# Fitting a minibinder to a strand edge and a hydrophobic patch

An exposed strand edge beside a greasy helix poses a double chemical problem. The strand's backbone offers hydrogen bonds that demand precise alignment, while the nonpolar side chains next to it need a partner of matching shape to shield them from water. A 72-residue minibinder faced such a site on a DUF38 domain-containing protein from Caenorhabditis nigoni.

The target sequence: MDQIFPFLLALNPGELESIHLRTIRPAERDQILRIFETEQFKQAKHVQLRMHLDEDDLLKFRHLKSFKCSLDSEKLVDIQRVREIISNFEQFESCELIHHYLEDEFLLRSIGEALGEEIPFGPLKTITHRYQIRESNEYLEFKIEDEKYYYCTIKITKTR

The starting binder: SEEEDELTEEEQKIIDKNKDRIEAKGYSPEVLESFAKAAKKYEIELTSKKTGITVKANKLSEKAASALIDLL

Folding the sequences together gives this model.
Amino acid sequence: MDQIFPFLLALNPGELESIHLRTIRPAERDQILRIFETEQFKQAKHVQLRMHLDEDDLLKFRHLKSFKCSLDSEKLVDIQRVREIISNFEQFESCELIHHYLEDEFLLRSIGEALGEEIPFGPLKTITHRYQIRESNEYLEFKIEDEKYYYCTIKITKTR
Amino acid sequence: SEEEDELTEEEQKIIDKNKDRIEAKGYSPEVLESFAKAAKKYEIELTSKKTGITVKANKLSEKAASALIDLL
């Protein structure tokens, strides 16, 4: 049994504002899913899980004001799916997604093109993208930054 | 890489020292044992809603144990 759960389940959900867990080694997926089912996770407002998640795992974050996590490194992020999922989050304020993908030296360009952005000539370090949420006066602001060597951060903020 | 499931003597002393406080809150010392073992695999950070104070720990210490008990 994963050693984190006896202590985690003992914490008073009413006392926790934010939860940060960084694993030293890859966590088993069934353990990650079990964290999502705890009242501690469900009642938190801010979560940082430094564990590799699929895009659809983000559906479990609907209640959060902010979050930070890592995405699966075995494929290019499906940024259109990410945008679709987060655009439906009513409580959402901001997140940071960490993405590693070793197979694409043009990682930022691939992501920007998937968002529908015209990418300028020359070296590319940052992409910005603004998306109007359907039937709303609110926007998702994307900032994607190259952090060296197939590594980028994807910051998403909800604005008016 | 070898599993580090055993508690050190220092960790056990910390758990023993806080046994009464844990039990007064309705829990067993297993809560601190779980934390000590988890801290070897995870960097753990928790923030209180009431105080805004953050407990950050990568091992069981007297400071971490005291702060953790306040979150029970």
């Amino acid at each position: 049994m994963d050693q984190i759960f006896p202590f985690l389940l003992a914490l008073n959900p009413g006392e926790l504002e934010s939860i940060h867990l960084r694993t030293i080694r890859p966590a088993e997926r069934d353990q990650i899913l079990r964290i999502f089912e705890t009242e501690q996770f469900k009642q938190a407002k801010h979560v940082q899980l430094r564990m590799h998640l699929d895009e659809d795992d983000l559906l479990k974050f609907r209640h959060l004001k902010s979050f930070k996590c890592s995405l699966d490194s075995e494929k290019l992020v499906d940024i259109q799916r990410v945008r679709e999922i987060i655009s439906n989050f009513e409580q959402f304020e901001s997140c940071e997604l960490i993405h590693h993908y070793l197979e694409d030296e043009f990682l930022l360009r691939s992501i920007g093109e998937a968002l529908g952005e015209e990418i300028p000539f020359g070296p590319l370090k940052t992409i910005t993208h603004r998306y109007q949420i359907r039937e709303s006066n609110e926007y998702l602001e994307f900032k994607i930054e190259d952090e060296k060597y197939y590594y980028c951060t994807i910051k998403i903020t909800k604005t008016r | 890489s070898e599993e580090e499931d055993e508690l050190t003597e220092e960790e056990q002393k910390i758990i023993d020292k806080n046994k009464d406080r844990i039990e007064a809150k309705g829990y067993s010392p297993e809560v601190l044992e779980s934390f000590a073992k988890a801290a070897k695999k995870y960097e753990i950070e928790l923030t209180s809603k009431k105080t805004g104070i953050t407990v950050k720990a990568n091992k069981l210490s007297e400071k971490a144990a005291s702060a953790l008990i306040d979150l029970l």

All structures and binding effects here were model predictions, and experiments might show something different.

At the start, the binder's first strand paired with target residues Glu17 to Arg22, while its second and third helices gathered around target Phe7. Each trial made two swaps in the parent sequence, meaning the best binder up to that point.

## The helical face and its borders

The first trial combined S34A and E43P. Binder Ser34, in the second helix, lay against target Pro6 and Phe7 and hydrogen-bonded to the backbone of Gln3 and Phe7. In the binder's strand, Glu43 held target Arg22 through backbone pairing and a salt bridge. The pair was computed to be strongly unfavorable and was dropped. No reliable bound structure emerged. Proline lacks the amide hydrogen used in strand pairing, making it a plausible culprit, but the swaps were not separated.

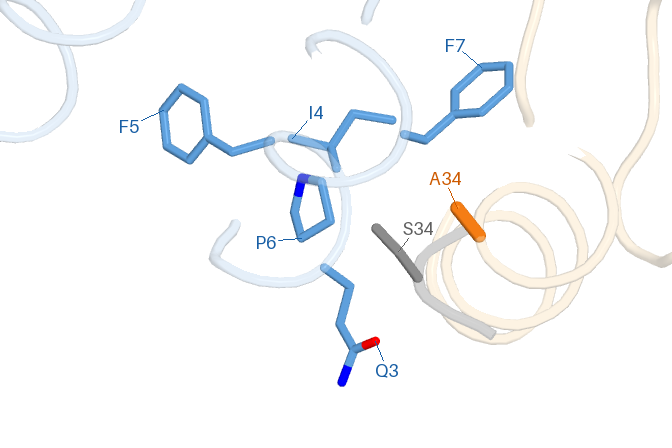
S34A near target Gln3, Pro6 and Phe7, with the old side chain gray, the new one orange and target residues blue. Here and below, any dashes link polar atoms that lie close in one sampled model; the description keeps to bonds found in a majority of the models.

Next came E30K and L72E. The binder's helical Glu30 had touched target Pro6, and its terminal Leu72 had covered target Ala10 and Leu11. The computed effect was about neutral, so the parent sequence stayed. Lys30 found no lasting partner, while Glu72 hydrogen-bonded to target Asn12 and Glu15. Those bonds may have been offset by lost nonpolar packing and repulsion between the glutamates.

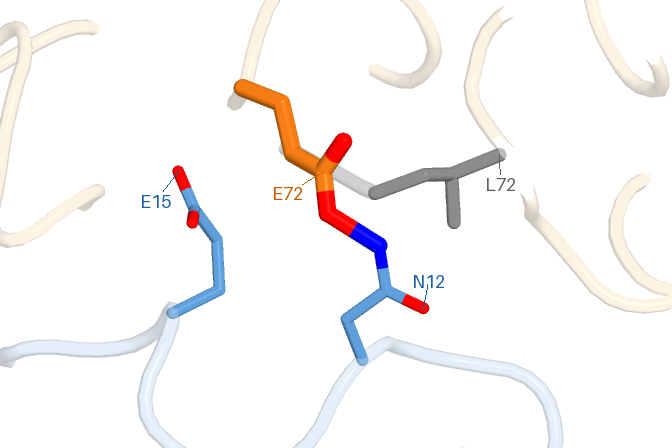
L72E beside target Asn12 and Glu15, with the old binder laid onto the new pose.

The third trial paired E10K, at a first-helix position with no steady target contact, with L68F, where a third-helix leucine rested on target Phe7. This was computed to be favorable, and both swaps were kept. Binder Lys10 remained out of contact, but Phe68 reached target Leu11 as well as Phe7. The larger ring probably covered the patch more fully, although the charge reversal could also have contributed.

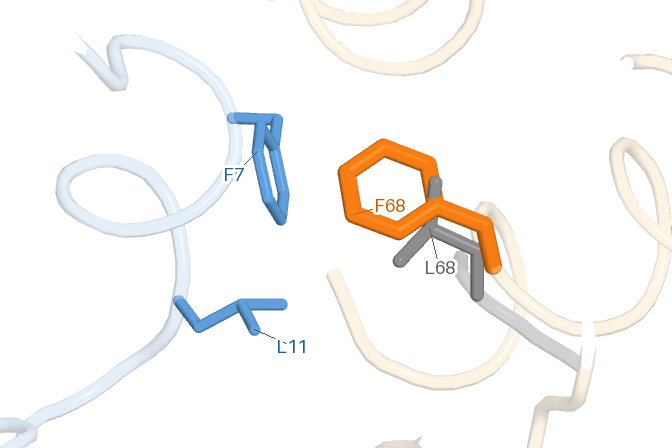
L68F with target Phe7 and Leu11.

V31P and T51S followed. Binder Val31, early in the second helix, touched target Ala10, whereas the binder's loop residue Thr51 had no regular partner. Both entered the parent sequence after the result was computed to be favorable. Pro31 still met Ala10, Ser51 grazed target Glu15, and binder Glu30 settled against target Pro6. Proline can stabilize the start of a helix, but the contacts offered no clear explanation.

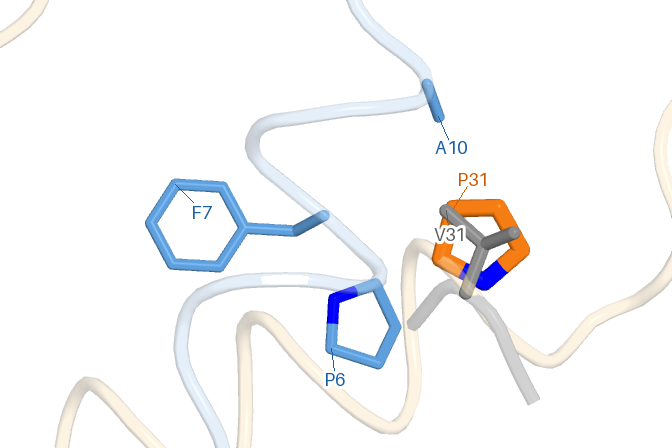
V31P with target Pro6, Phe7 and Ala10.

## Where the second helix meets the strand

The fifth trial joined S34A to Y42F. Binder Ser34 still contacted target Gln3, Pro6 and Phe7, and Tyr42, at the start of the binder's strand, lay on target Ile4, Arg22 and Thr23. The combination was computed to be favorable and was carried forward. Ala34 kept its packing without the hydrogen bonds, Phe42 additionally reached target Phe5 and Leu21, and binder Lys41 gained backbone pairing with target Ile24. Losing its hydroxyl may have let the ring settle deeper among nonpolar groups. Alanine's acceptability here also cast more suspicion on the first trial's proline.

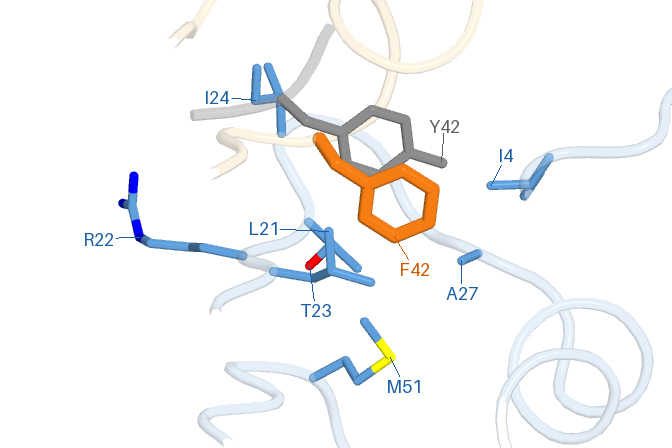
Y42F among target Ile4, Leu21, Arg22, Thr23 and Ile24.

Y27I and K59P altered the binder's loops, where Tyr27 only brushed target Ala10 and Lys59 had no persistent contact. The outcome was computed to be strongly unfavorable, and neither was retained. Neither new residue engaged the target, yet binder Phe42 lost target Leu21 and Arg22. A change in loop shape might have shifted the strand, though the cause remained unclear.

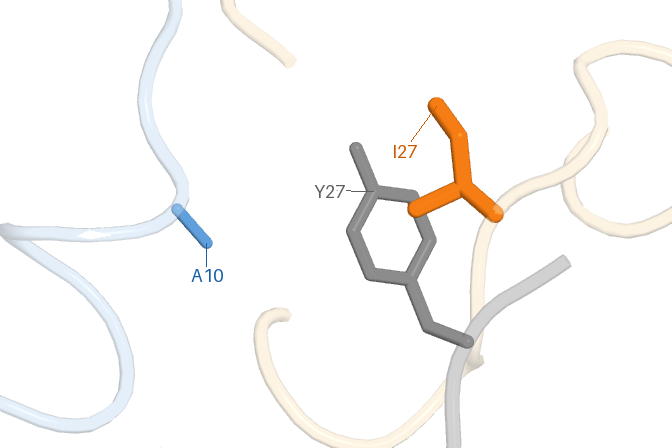
Y27I with target Ala10.

Within the second helix, P31G replaced the proline against target Ala10, and A38I replaced an alanine against target Phe7. Computed to be highly unfavorable, this variant was set aside. It could not be placed on the target with confidence. Glycine may have loosened the helix, or the branched isoleucine may have crowded a space suited to a methyl group.

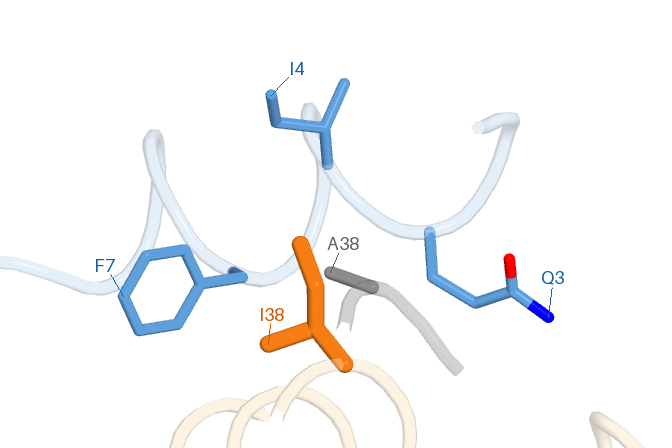
A38I near target Gln3, Ile4 and Phe7.

The eighth trial combined A34S and L71W. Binder Ala34 sat against target Pro6 and Phe7, and Leu71, in the binder's third helix, against target Leu11. The swaps were computed to be very unfavorable, leaving the parent sequence unchanged. Ser34 regained a hydrogen bond to the Phe7 backbone, but Trp71 merely skimmed the target, and binder Ser48 lost its hold on target Glu15. The indole may have been too bulky, or the serine's bond too little compensation for removing its hydroxyl from water.

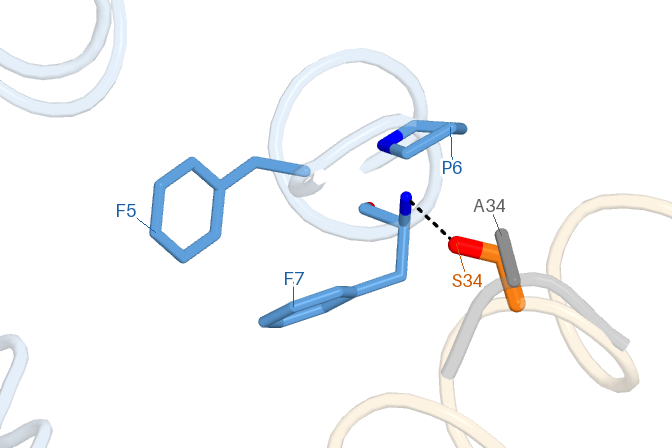
A34S with target Phe5, Pro6 and Phe7.

## Along the paired strands

A34I changed the same alanine over target Pro6 and Phe7, while T47F changed a strand threonine whose backbone paired with target Glu17 and Ser18. Together they were computed to be strongly unfavorable and were discarded. Both positions kept their contacts and Phe47 added packing against Glu17, but binder Phe42 slipped off target Leu21. Isoleucine might have wedged the helix outward, and an aromatic ring probably gained little beside a carboxylate.

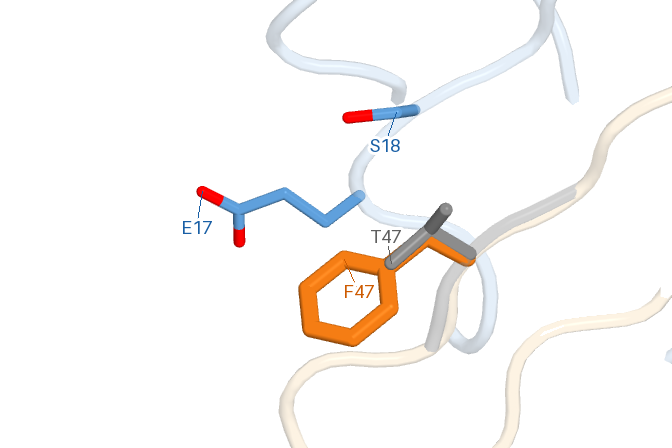
T47F across from target Glu17 and Ser18.

The tenth trial introduced K41R and E45F. Binder Lys41, at the end of the second helix, bonded through its backbone to target Ile24, and binder Glu45 paired with and leaned on target His20. The computed result was markedly unfavorable, so the parent sequence stood. The new residues preserved those contacts, but binder Phe42 lost target Leu21 and binder Ser48 loosened from target Glu15. Phenylalanine may have suited this polar face of the strand poorly.

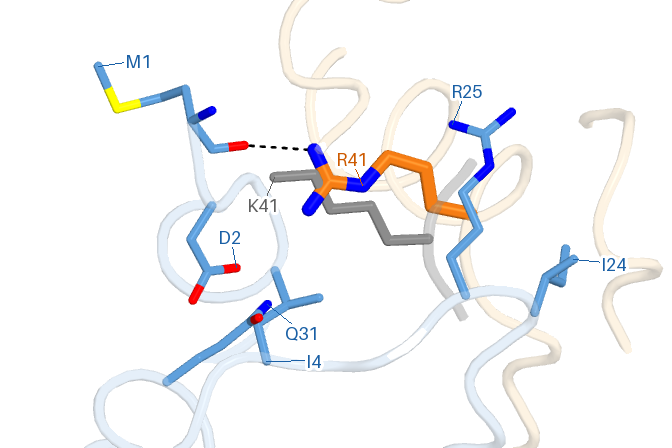
K41R near target Asp2, Ile4, Ile24 and Arg25.

K41R was then tried with E45R, starting from the same contacts with target Ile24 and His20. This version was computed to be favorable and became the parent sequence. Both contacts persisted and binder Thr47 gained a hydrogen bond to target Ser18, although Arg41 sat near the like charge of target Arg25. Only position 45 differed from the previous trial, so the predictions preferred arginine to phenylalanine there. Perhaps its long stem could lie on His20 while its tip stayed hydrated. The contribution of K41R itself remained unknown.

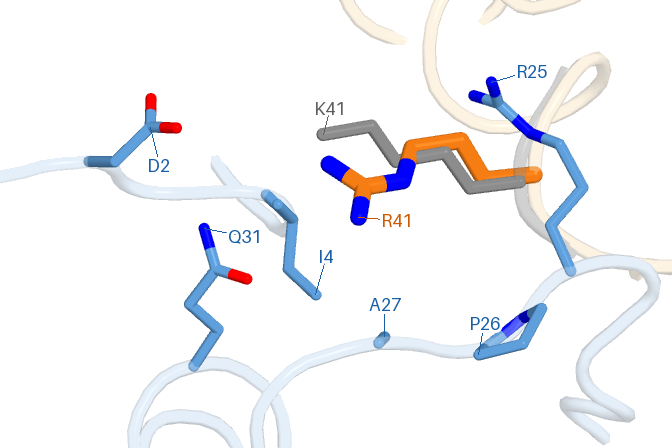
K41R with target Asp2, Arg25, Pro26 and Ala27.

E3Q and E43R removed two binder acids: Glu3, in a loop with no stable target contact, and Glu43, the salt-bridge partner of target Arg22. The effect was computed to be roughly neutral, and the swaps were not adopted. Gln3 stayed unengaged, while Arg43 kept the backbone pairing despite facing another positive charge. This suggested that the backbone mattered more here than the salt bridge.

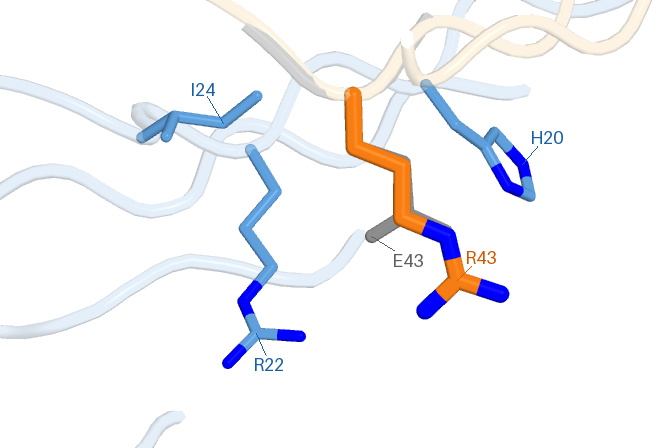
E43R with target His20, Arg22 and Ile24.

F42L and E43Q changed neighbors in the binder's strand. Phe42 by now touched target Ile4, Phe5, Leu21, Arg22, Thr23 and Met51, and Glu43 still held Arg22. The pair was rejected, having been computed to be strongly unfavorable. Gln43 kept its backbone pairing, but Leu42 reached only Thr23, and binder Arg41 lost its bond to target Ile24. Since the salt bridge had just appeared dispensable, the missing ring was the likelier cause.

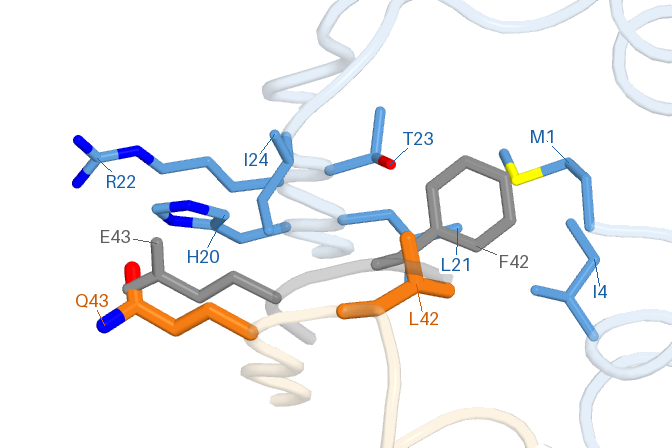
F42L and E43Q among target Ile4, Leu21, Arg22 and Thr23.

## The strand's two faces and the adjoining helices

The fourteenth trial combined A34Q, over target Pro6 and Phe7, with L46F, where a strand leucine met target Leu16 and Ile19. It was computed to be highly unfavorable and went no further. Gln34 kept the same neighbors, and Phe46 spread onto target Phe7, Leu8 and Leu11. However, binder Phe42, Ser48 and Leu71 all lost contacts, so added bulk at either site may have displaced the surrounding interface.

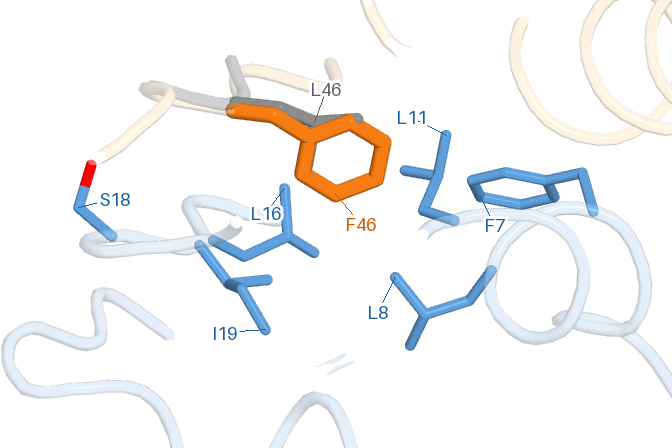
L46F among target Phe7, Leu8, Leu11, Leu16 and Ile19.

On the strand's polar face, E43D and R45Y replaced the partners of target Arg22 and His20. These swaps were computed to be unfavorable, and the parent sequence was retained. Asp43 kept the salt bridge and Tyr45 stayed on His20, but binder Arg41 lost target Ile24 and binder Phe42 lost target Phe5. The shorter acid may have tugged on the strand, or a ring at position 45 may again have fitted poorly.

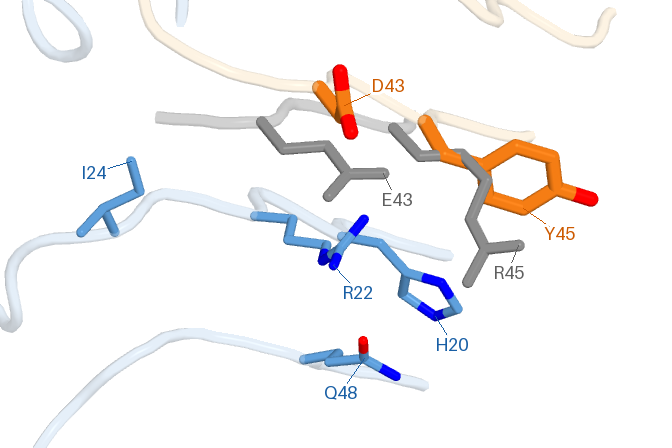
E43D and R45Y with target His20, Arg22, Ile24 and Gln48.

A34S and L72M changed the alanine on target Pro6 and Phe7 and the terminal leucine on target Ala10. The computed outcome was unfavorable, and neither swap was kept. Ser34 again bonded to the Phe7 backbone, Met72 made only glancing contacts, and binder Phe42 lost target Leu21. Every move away from Ala34 had accompanied a setback, consistent with a tight nonpolar site, though none was tested alone.

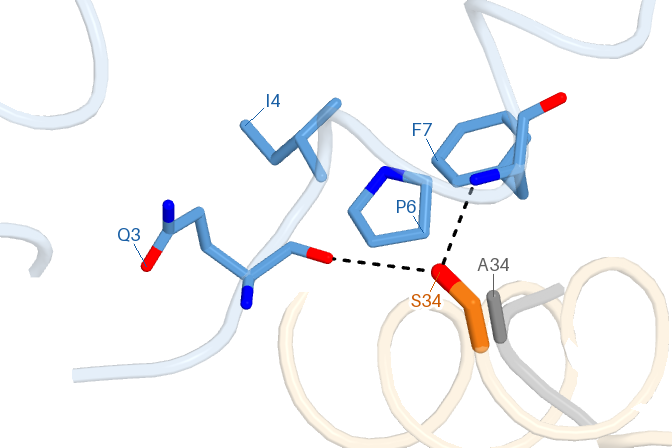
A34S beside target Gln3, Ile4, Pro6 and Phe7.

## The whole interface

The best design came from the eleventh trial and carried E10K, V31P, S34A, K41R, Y42F, E45R, T51S and L68F. It was computed to be far more favorable than the start, with a confidently predicted interface.

Its sequence: SEEEDELTEKEQKIIDKNKDRIEAKGYSPEPLEAFAKAAKRFEIRLTSKKSGITVKANKLSEKAASAFIDLL

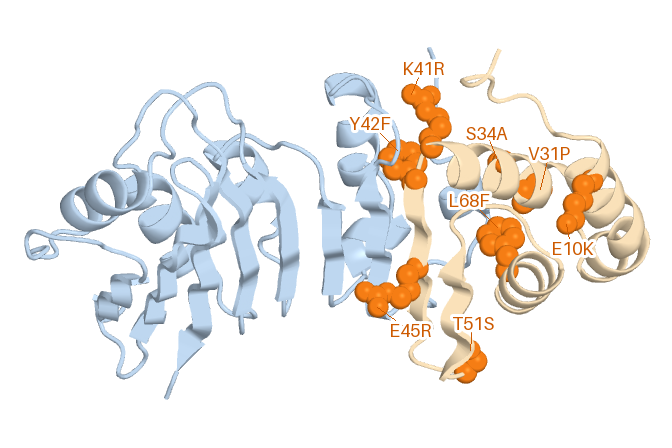
The final complex, with the target pale blue, the binder pale orange and side chains that differ from the start as orange spheres.

The predictions favored a binder whose backbone at positions 41, 43, 45 and 47 paired with the target between Glu17 and Ile24, with binder Ser48 holding target Glu15. Polar side chains suited that face, notably arginine at 45, while position 43 appeared to tolerate either charge.

For nonpolar packing, they favored phenylalanine at binder position 42, near target Ile4 and Leu21, and at 68, over target Phe7 and Leu11. Around these sat the binder's compact Pro31, Ala34 and Ala38, along with Phe35, Ile44, Leu46 and Leu71.

Although paired swaps left individual blame uncertain, the predictions argued against proline in the strand, glycine at 31, anything larger than alanine at 34 or 38, leucine at 42, and aromatic rings at 45, 46, 47 or 71. Extra bulk seemed useful only where it left the strand pairing and neighboring packing largely in place.